Side-chain preferences of a minibinder against a PilZ domain

A lone tryptophan stands on one of the strands of the target, a PilZ domain-containing protein from Alphaproteobacteria. The site around it combines hydrophobic strand residues, a glutamine and a histidine with loops rich in arginine. The binder is a helical miniprotein of 72 residues. Every structure and every effect on binding described here is a computed prediction, and none has been measured.

Target sequence: MAGGAQLSVTDMRRSTRHPVDYPVIGEHRDRGDLRLHVCNISAHGFMVDEVPELARGDRVIIRLPIVGRIEAYCIWTTDDRAGFQFERIIRVDQFEDMIRELQPNPRLRRRS

Starting binder sequence: SSKELNELYSLNSDFFDMMPEKPRKEFARFILDFMKKNGGSLAYYAKNPEAFHKFFSKASREYVKYLAKLKQ

The predicted pose of the binder on its target:
Amino acid sequence: MAGGAQLSVTDMRRSTRHPVDYPVIGEHRDRGDLRLHVCNISAHGFMVDEVPELARGDRVIIRLPIVGRIEAYCIWTTDDRAGFQFERIIRVDQFEDMIRELQPNPRLRRRS
Amino acid sequence: SSKELNELYSLNSDFFDMMPEKPRKEFARFILDFMKKNGGSLAYYAKNPEAFHKFFSKASREYVKYLAKLKQ
């Protein structure tokens, strides 16, 4: 089992949800490029609030700072939001660096 | 069970809290069923978060396959 080590209590805080303002292109196999707006992100997945007729089961590849290209699967949708699960959890060190790039405004930084 | 659902939610509350109730329950029930079929337990994953995260990613991929079957 890759990784093996247990997360500490401090590491669990890094899996928390972070508000972001990140427009991104989602590459969809059948529909081509979709304009997505990521409004919330964790190491496990993200939420978008611009919903270009997404359906559960849709698969997109997005590019994130530090992390690079990563695939995600649409797990749920509403009229105005959709939630995605990454194909893998983002490593803690990459996630922290990514959040610094996505949240340069102090108002958007993690709140305890 | 309701107890099991709540325990699963606590293992990834940030992800589940974003979900509306109906799809949240649907996804969570699938995950619990998949966990049991694969010999896993909530107690083990509560003590082994890295293993849980890998399991959760795998379960999500299987859920997408499951959804595709329902459309047929």

At the outset, the binder's Met19, Pro20 and Pro23 gather around that tryptophan, the target's Trp76. The second helix of the binder lies against target residues Thr16, Arg17 and Gln85, while its fifth helix runs from the target's His44 toward Tyr73 and Arg56. Each trial makes one or more substitutions in the binder and is compared with the parent sequence, meaning the best design up to that point.

The first trial changes Glu50 to Asp, shortening a fifth-helix residue that has no lasting contact with the target. Predicted binding is essentially unchanged, and the parent sequence stays. Asp50 also remains clear of the target, so the length of this acidic side chain probably matters little.

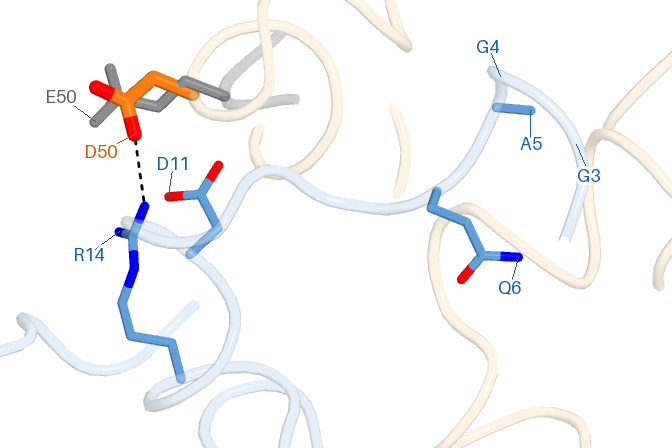
Glu50 to Asp near the target's Gln6, Asp11 and Arg14, with the old side chain in gray, the new one in orange and target residues in blue. In every panel, a dashed line is a polar contact in that particular model; only those that persist from model to model count as bonds in the text.

The second trial changes Asn12 to Phe in a binder loop, where the asparagine rests against the target's His44. The substitution is predicted to boost binding and is carried forward. Phe12 meets the same histidine. Since the partner is unchanged, the gain could come either from the new ring or from removing an asparagine poorly suited to this spot.

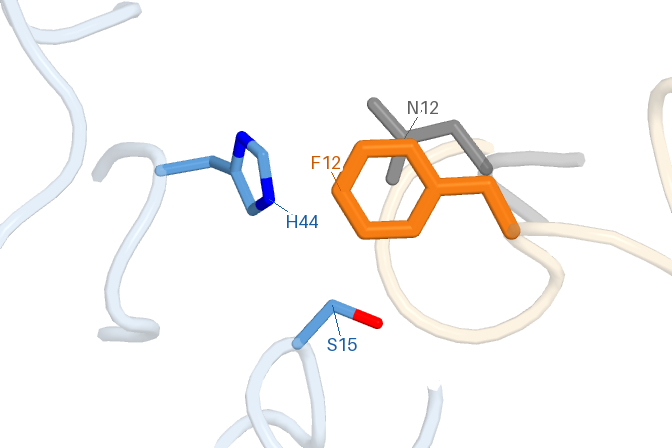
Asn12 to Phe, with the target's Ser15 and His44.

The third trial combines Phe52 to Tyr, Ser60 to Asn and Leu67 to Thr, all in the fifth helix. Phe52 makes no regular target contact, Ser60 touches the target's Gln85, and Leu67 lies against its Arg56. The variant is much less likely to bind, by the model, and is discarded. It cannot be placed reliably on the target, leaving no new contacts to interpret. Crowding at position 60 or a smaller hydrophobic surface at 67 are possible causes, but neither is isolated.

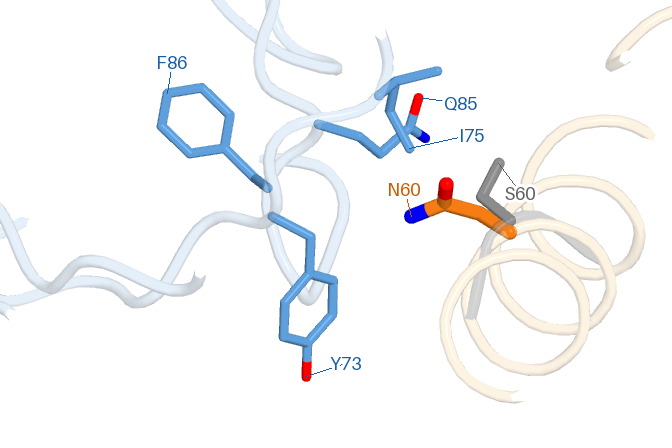
Ser60 to Asn, with the variant laid onto the earlier design's pose beside the target's Tyr73, Ile75, Gln85 and Phe86.

In the fourth trial the substitution is Ser57 to Asp, at a fifth-helix position that only grazes the target's Ile89. Predicted binding is weaker, so the serine stays. Asp57 brushes target residues Gln85 and Ile89 without forming a hydrogen bond. In this setting, the carboxylate may give up some of its surrounding water and receive nothing in return.

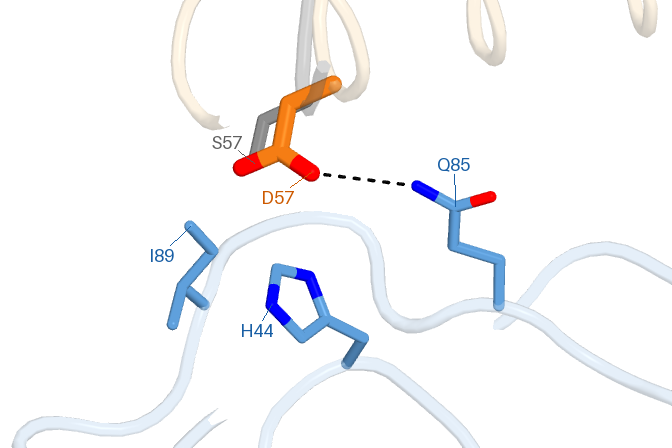
Ser57 to Asp, with the target's His44, Gln85 and Ile89.

The fifth trial brings together Leu11 to Trp, Phe56 to Gln and Leu67 to Gln. Leu11, in the first helix, has no settled target partner, whereas Phe56 and Leu67 lean on the target's Gln85 and Arg56, respectively. The set is strongly disfavored by the calculation and is dropped. No dependable binding arrangement emerges. Making two hydrophobic interface residues polar is a plausible cause, although the bulky tryptophan could also contribute.

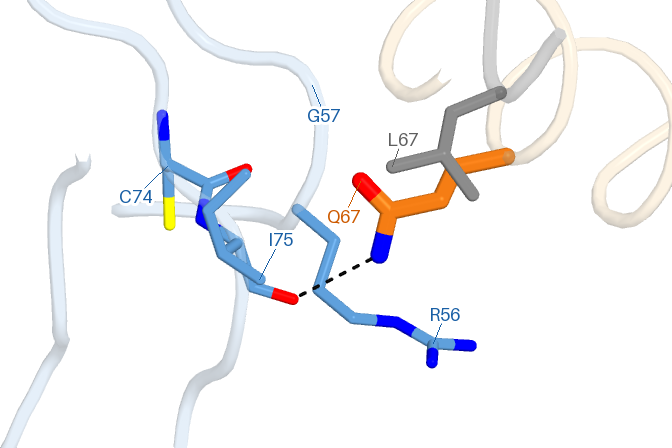
Leu67 to Gln, with the target's Arg56, Gly57, Cys74 and Ile75.

The sixth trial takes Phe56 to Gln alone, removing the ring that lies against the target's Gln85. This is predicted to diminish binding, and Phe56 is retained. The glutamine makes a hydrogen bond to the target's His44, but that bond apparently cannot replace the broad surface of an aromatic ring. The loss is smaller than in the preceding trial, suggesting that the other substitutions added to the damage there.

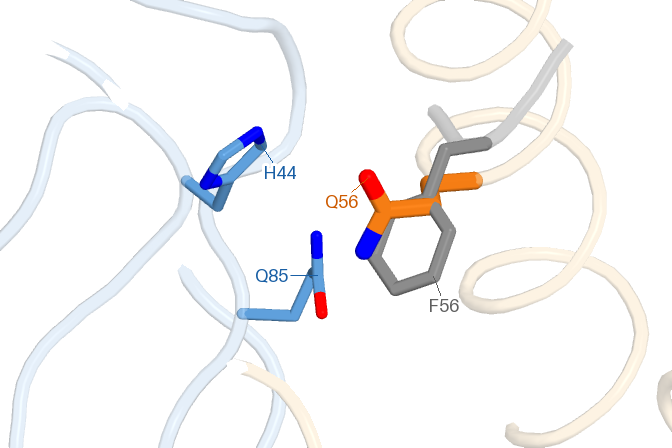
Phe56 to Gln, with the target's His44 and Gln85.

The seventh trial changes Ser60 to Gly, deleting another side chain that touches the target's Gln85. This is predicted to stabilize the complex, and the variant becomes the parent sequence. Gly60 only skims target residues Tyr73 and Gln85, but the backbone of binder Phe56 now forms a hydrogen bond with Gln85. Glycine usually costs a helix some stability; here it may compensate by making room for the glutamine to reach the binder's main chain.

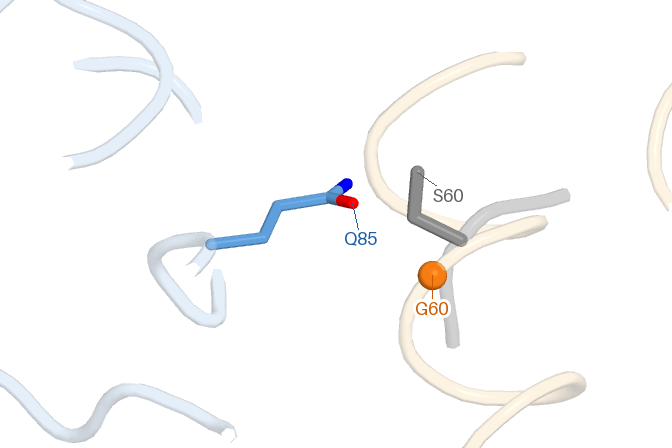
Ser60 to Gly, with the target's Gln85.

The eighth trial combines Ala46 to Met, Ser57 to Leu and Val64 to Pro. In the parent sequence, Ala46 of the fourth helix lightly touches the target's Gln6 and Leu7, Ser57 hydrogen-bonds to the backbone of its Ile89, and Val64 meets its Tyr73. Predicted binding is far weaker, and none of these is kept. The binder shifts, with Met46 grazing the target's Val9, Leu57 against its Glu87 and Arg88, and Pro64 against its Gly57. Hydrogen bonds from binder Asp14, Arg61 and Tyr63 disappear. Proline may distort the helix, and leucine cannot make the serine's hydrogen bond, but their effects are not separable.

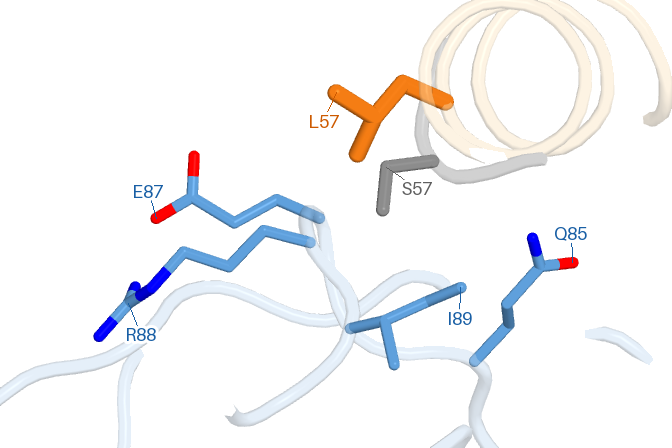
Ser57 to Leu, with the target's Gln85, Glu87, Arg88 and Ile89.

The ninth trial pairs Ala46 to Leu with Ser57 to Asp, again replacing the alanine near the target's Gln6 and Leu7 and the serine bonded to its Ile89 backbone. The pair is favored by the calculation, and both are adopted. Leu46 makes glancing contact with the target's Val9 and Arg13. Asp57 keeps the bond to Ile89 and lies against the target's Arg88, while binder Asp14 loses its bond to the target's Arg17 and gains one to Ser42. The aspartate that was disfavored in the fourth trial now has a bonding partner, perhaps because Gly60 alters how the helix sits. Leu46 is also new, however, so the credit cannot be assigned.

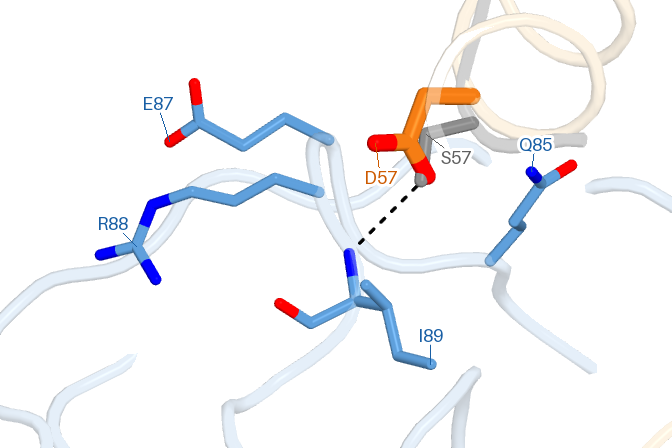
Ser57 to Asp, with the target's Gln85, Glu87, Arg88 and Ile89.

The tenth trial introduces Phe27 to Tyr, His53 to Asp and Val64 to Ala. Phe27, in the third helix, rests on the target's Ile75; His53 touches its Leu7, Met12 and Ile89; and Val64 meets its Gly57 and Tyr73. The variant is more likely to bind, by the model, and all three substitutions go forward. Tyr27 preserves the Ile75 contact and adds a hydrogen bond to the target's Gln85. Asp53 stays against Ile89 and Ala64 against Tyr73. The added hydroxyl, an acid near a basic surface and a closer helix fit could each help, though none is tested alone.

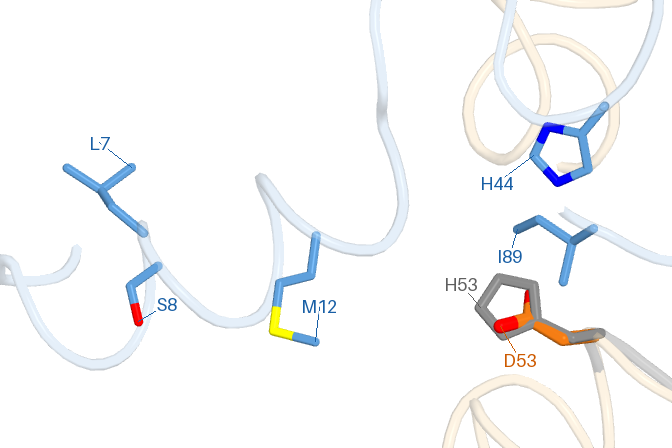
His53 to Asp, with the target's Leu7, Ser8, Met12, His44 and Ile89.

The eleventh trial combines Met35 to Leu, Asp53 to His and Gly60 to His. Met35, in the third helix, does not consistently reach the target; Asp53 touches the target's Ile89, and Gly60 skims its Tyr73 and Gln85. The combination is predicted to destabilize the complex severely and is rejected. Leu35 remains uninvolved, His53 meets the target's Ile89 and Arg91, and His60 contacts its His44 and Gln85 while bonding to the Phe86 backbone. Meanwhile, binder Met18, Tyr27 and Phe56 each lose a contact. A ring at position 60 may wedge the surfaces apart, although the lost acid at 53 could matter too.

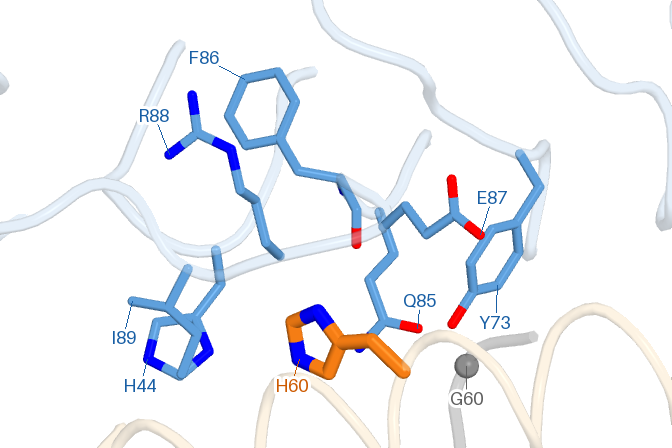
Gly60 to His, with target residues including His44, Tyr73, Gln85 and Phe86.

The twelfth trial changes Phe12 to Ala, removing the loop ring that rests on the target's His44. Predicted binding is stronger, and the alanine enters the parent sequence. Ala12 only brushes the target's Arg14 and His44, but the neighboring Leu11 and Ser13 gain hydrogen bonds to Arg14, including one between the two main chains. A small residue probably lets these backbones approach. Because both Phe and Ala improve on Asn, an aromatic contact is evidently not required here.

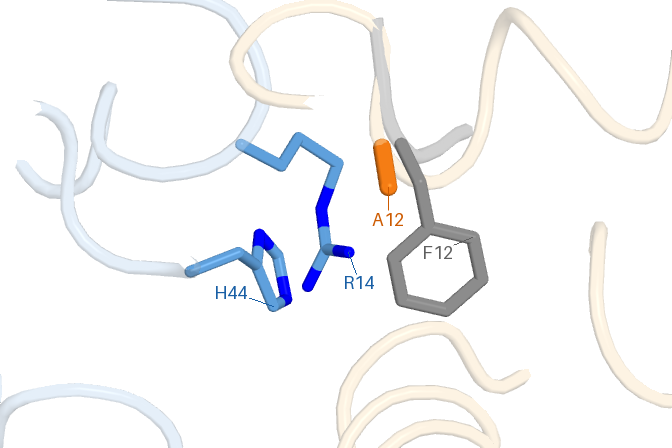
Phe12 to Ala, with the target's Arg14 and His44.

The thirteenth trial pairs Met19 to Ala with Ala43 to Glu. Met19 lies in a loop against the target's Trp76, whereas Ala43, in the fourth helix, has no persistent target contact. The pair is predicted to diminish binding and is set aside. Ala19 still touches Trp76 and Glu43 finds no partner, but binder Ser13 and Asp14 lose their hydrogen bonds to the target's Arg14 backbone. Less coverage of the tryptophan may loosen this whole segment, though an effect of Glu43 cannot be excluded.

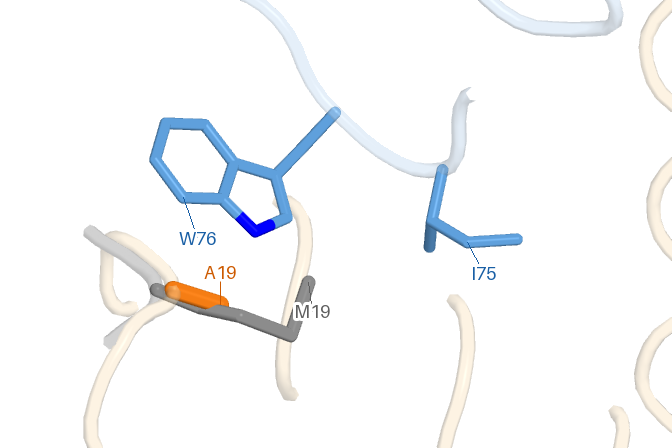
Met19 to Ala, with the target's Ile75 and Trp76.

The fourteenth trial changes Ala68 to Lys, late in the fifth helix, where the alanine just reaches the target's Gly57. The calculation shows no clear preference, so the alanine remains. Lys68 lies against Gly57 and forms a salt bridge with the target's Asp58. Such a peripheral ion pair competes with water and restrains a flexible side chain, which may cancel its benefit.

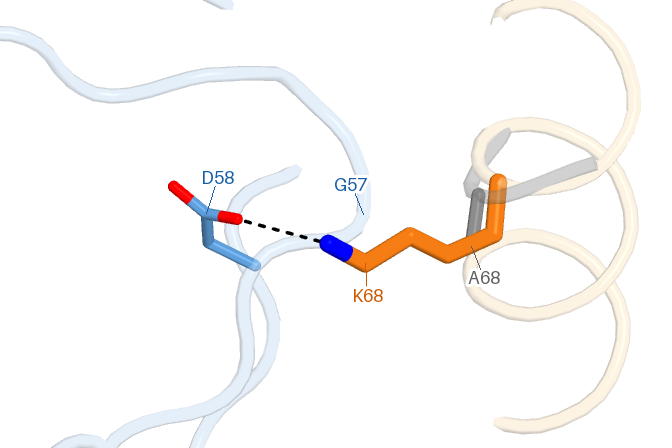
Ala68 to Lys, with the target's Gly57 and Asp58.

The fifteenth trial changes Lys47 to Gln, at a fourth-helix position without a stable target contact. The variant is about as likely to bind, by the model, and is not adopted. Gln47 likewise engages nothing, consistent with a position that contributes little to the interface.

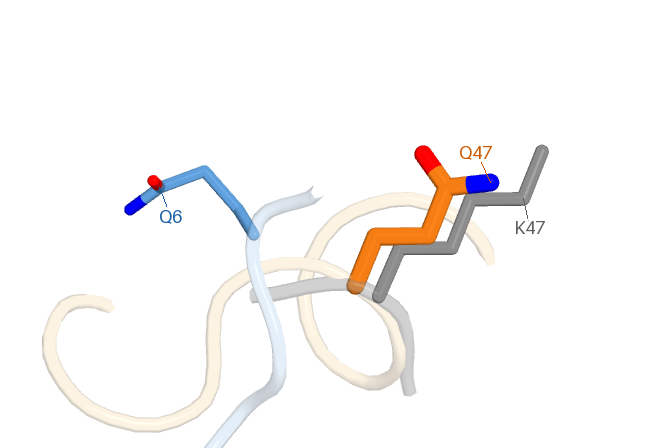
Lys47 to Gln, with the target's Gln6.

The sixteenth trial changes Asp17 to His in the second helix, where the aspartate has only marginal contact with the target's Arg17. Predicted binding stays about level, and Asp17 is kept. The histidine makes the same faint contact, suggesting that the opposite charges were not usefully paired.

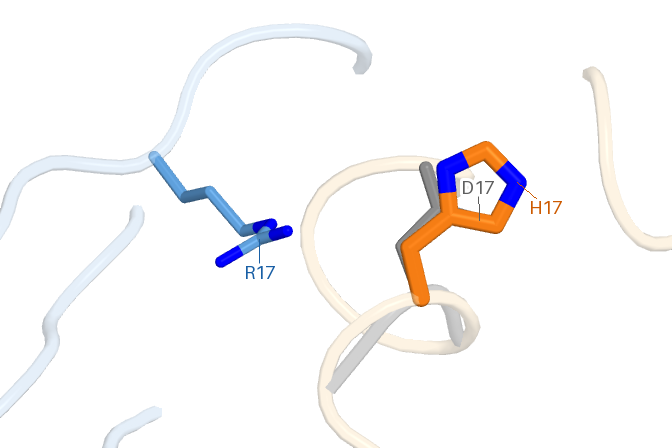
Asp17 to His, with the target's Arg17.

The best design overall is the one from the twelfth trial. Relative to the start, it carries Ala12, Tyr27, Leu46, Asp53, Asp57, Gly60 and Ala64. Its predicted binding is far stronger, and its interface is modelled with confidence.

Final binder sequence: SSKELNELYSLASDFFDMMPEKPRKEYARFILDFMKKNGGSLAYYLKNPEAFDKFFDKAGREYAKYLAKLKQ

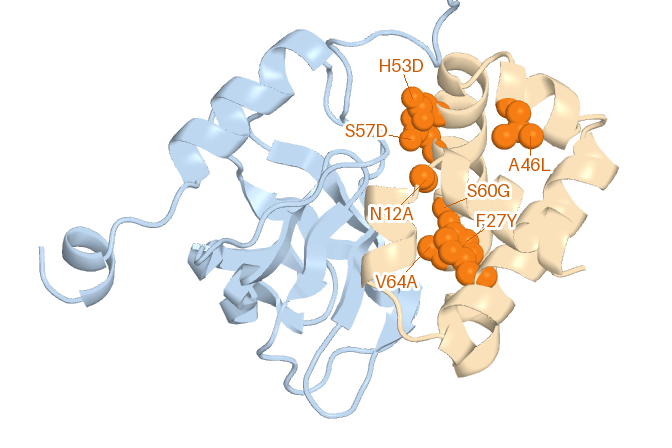
The final complex, with the target in pale blue, the binder in pale orange and side chains that differ from the start as orange spheres.

Against this target, the predictions favor a hydrophobic center with well-placed polar groups around it. Binder Phe15 covers the target's His44, Ile75, Phe84 and Gln85, Met18 lies along its Asn40 to Ser42, and Met19, Pro20 and Pro23 surround its Trp76. The target's Gln85 is best served by an aromatic ring at binder position 56, glycine at 60 and, probably, the hydroxyl of Tyr27. Further along the fifth helix, Ala64 suffices against the target's Tyr73, and Leu67 covers its Arg56, Gly57 and Ile75.

Around this center, the favored design uses a small residue at position 12, beside main-chain hydrogen bonds to the target's Arg14, and acids that have definite partners. Binder Asp14 bonds to the target's Ser42 and His44, Asp53 to its Arg14 and His44, Asp57 to its Ile89 backbone, and Glu26 to its Arg56. The predictions argue against glutamine in place of Phe56 and against an unpartnered acid at 57. With less certainty, since these changes appear only in combinations, they also discourage larger residues at 60, proline at 64, polar residues at 67 and a shortened Met19. The substitutions tried at positions 17, 47, 50 and 68 offer no clear predicted gain, even where a salt bridge forms.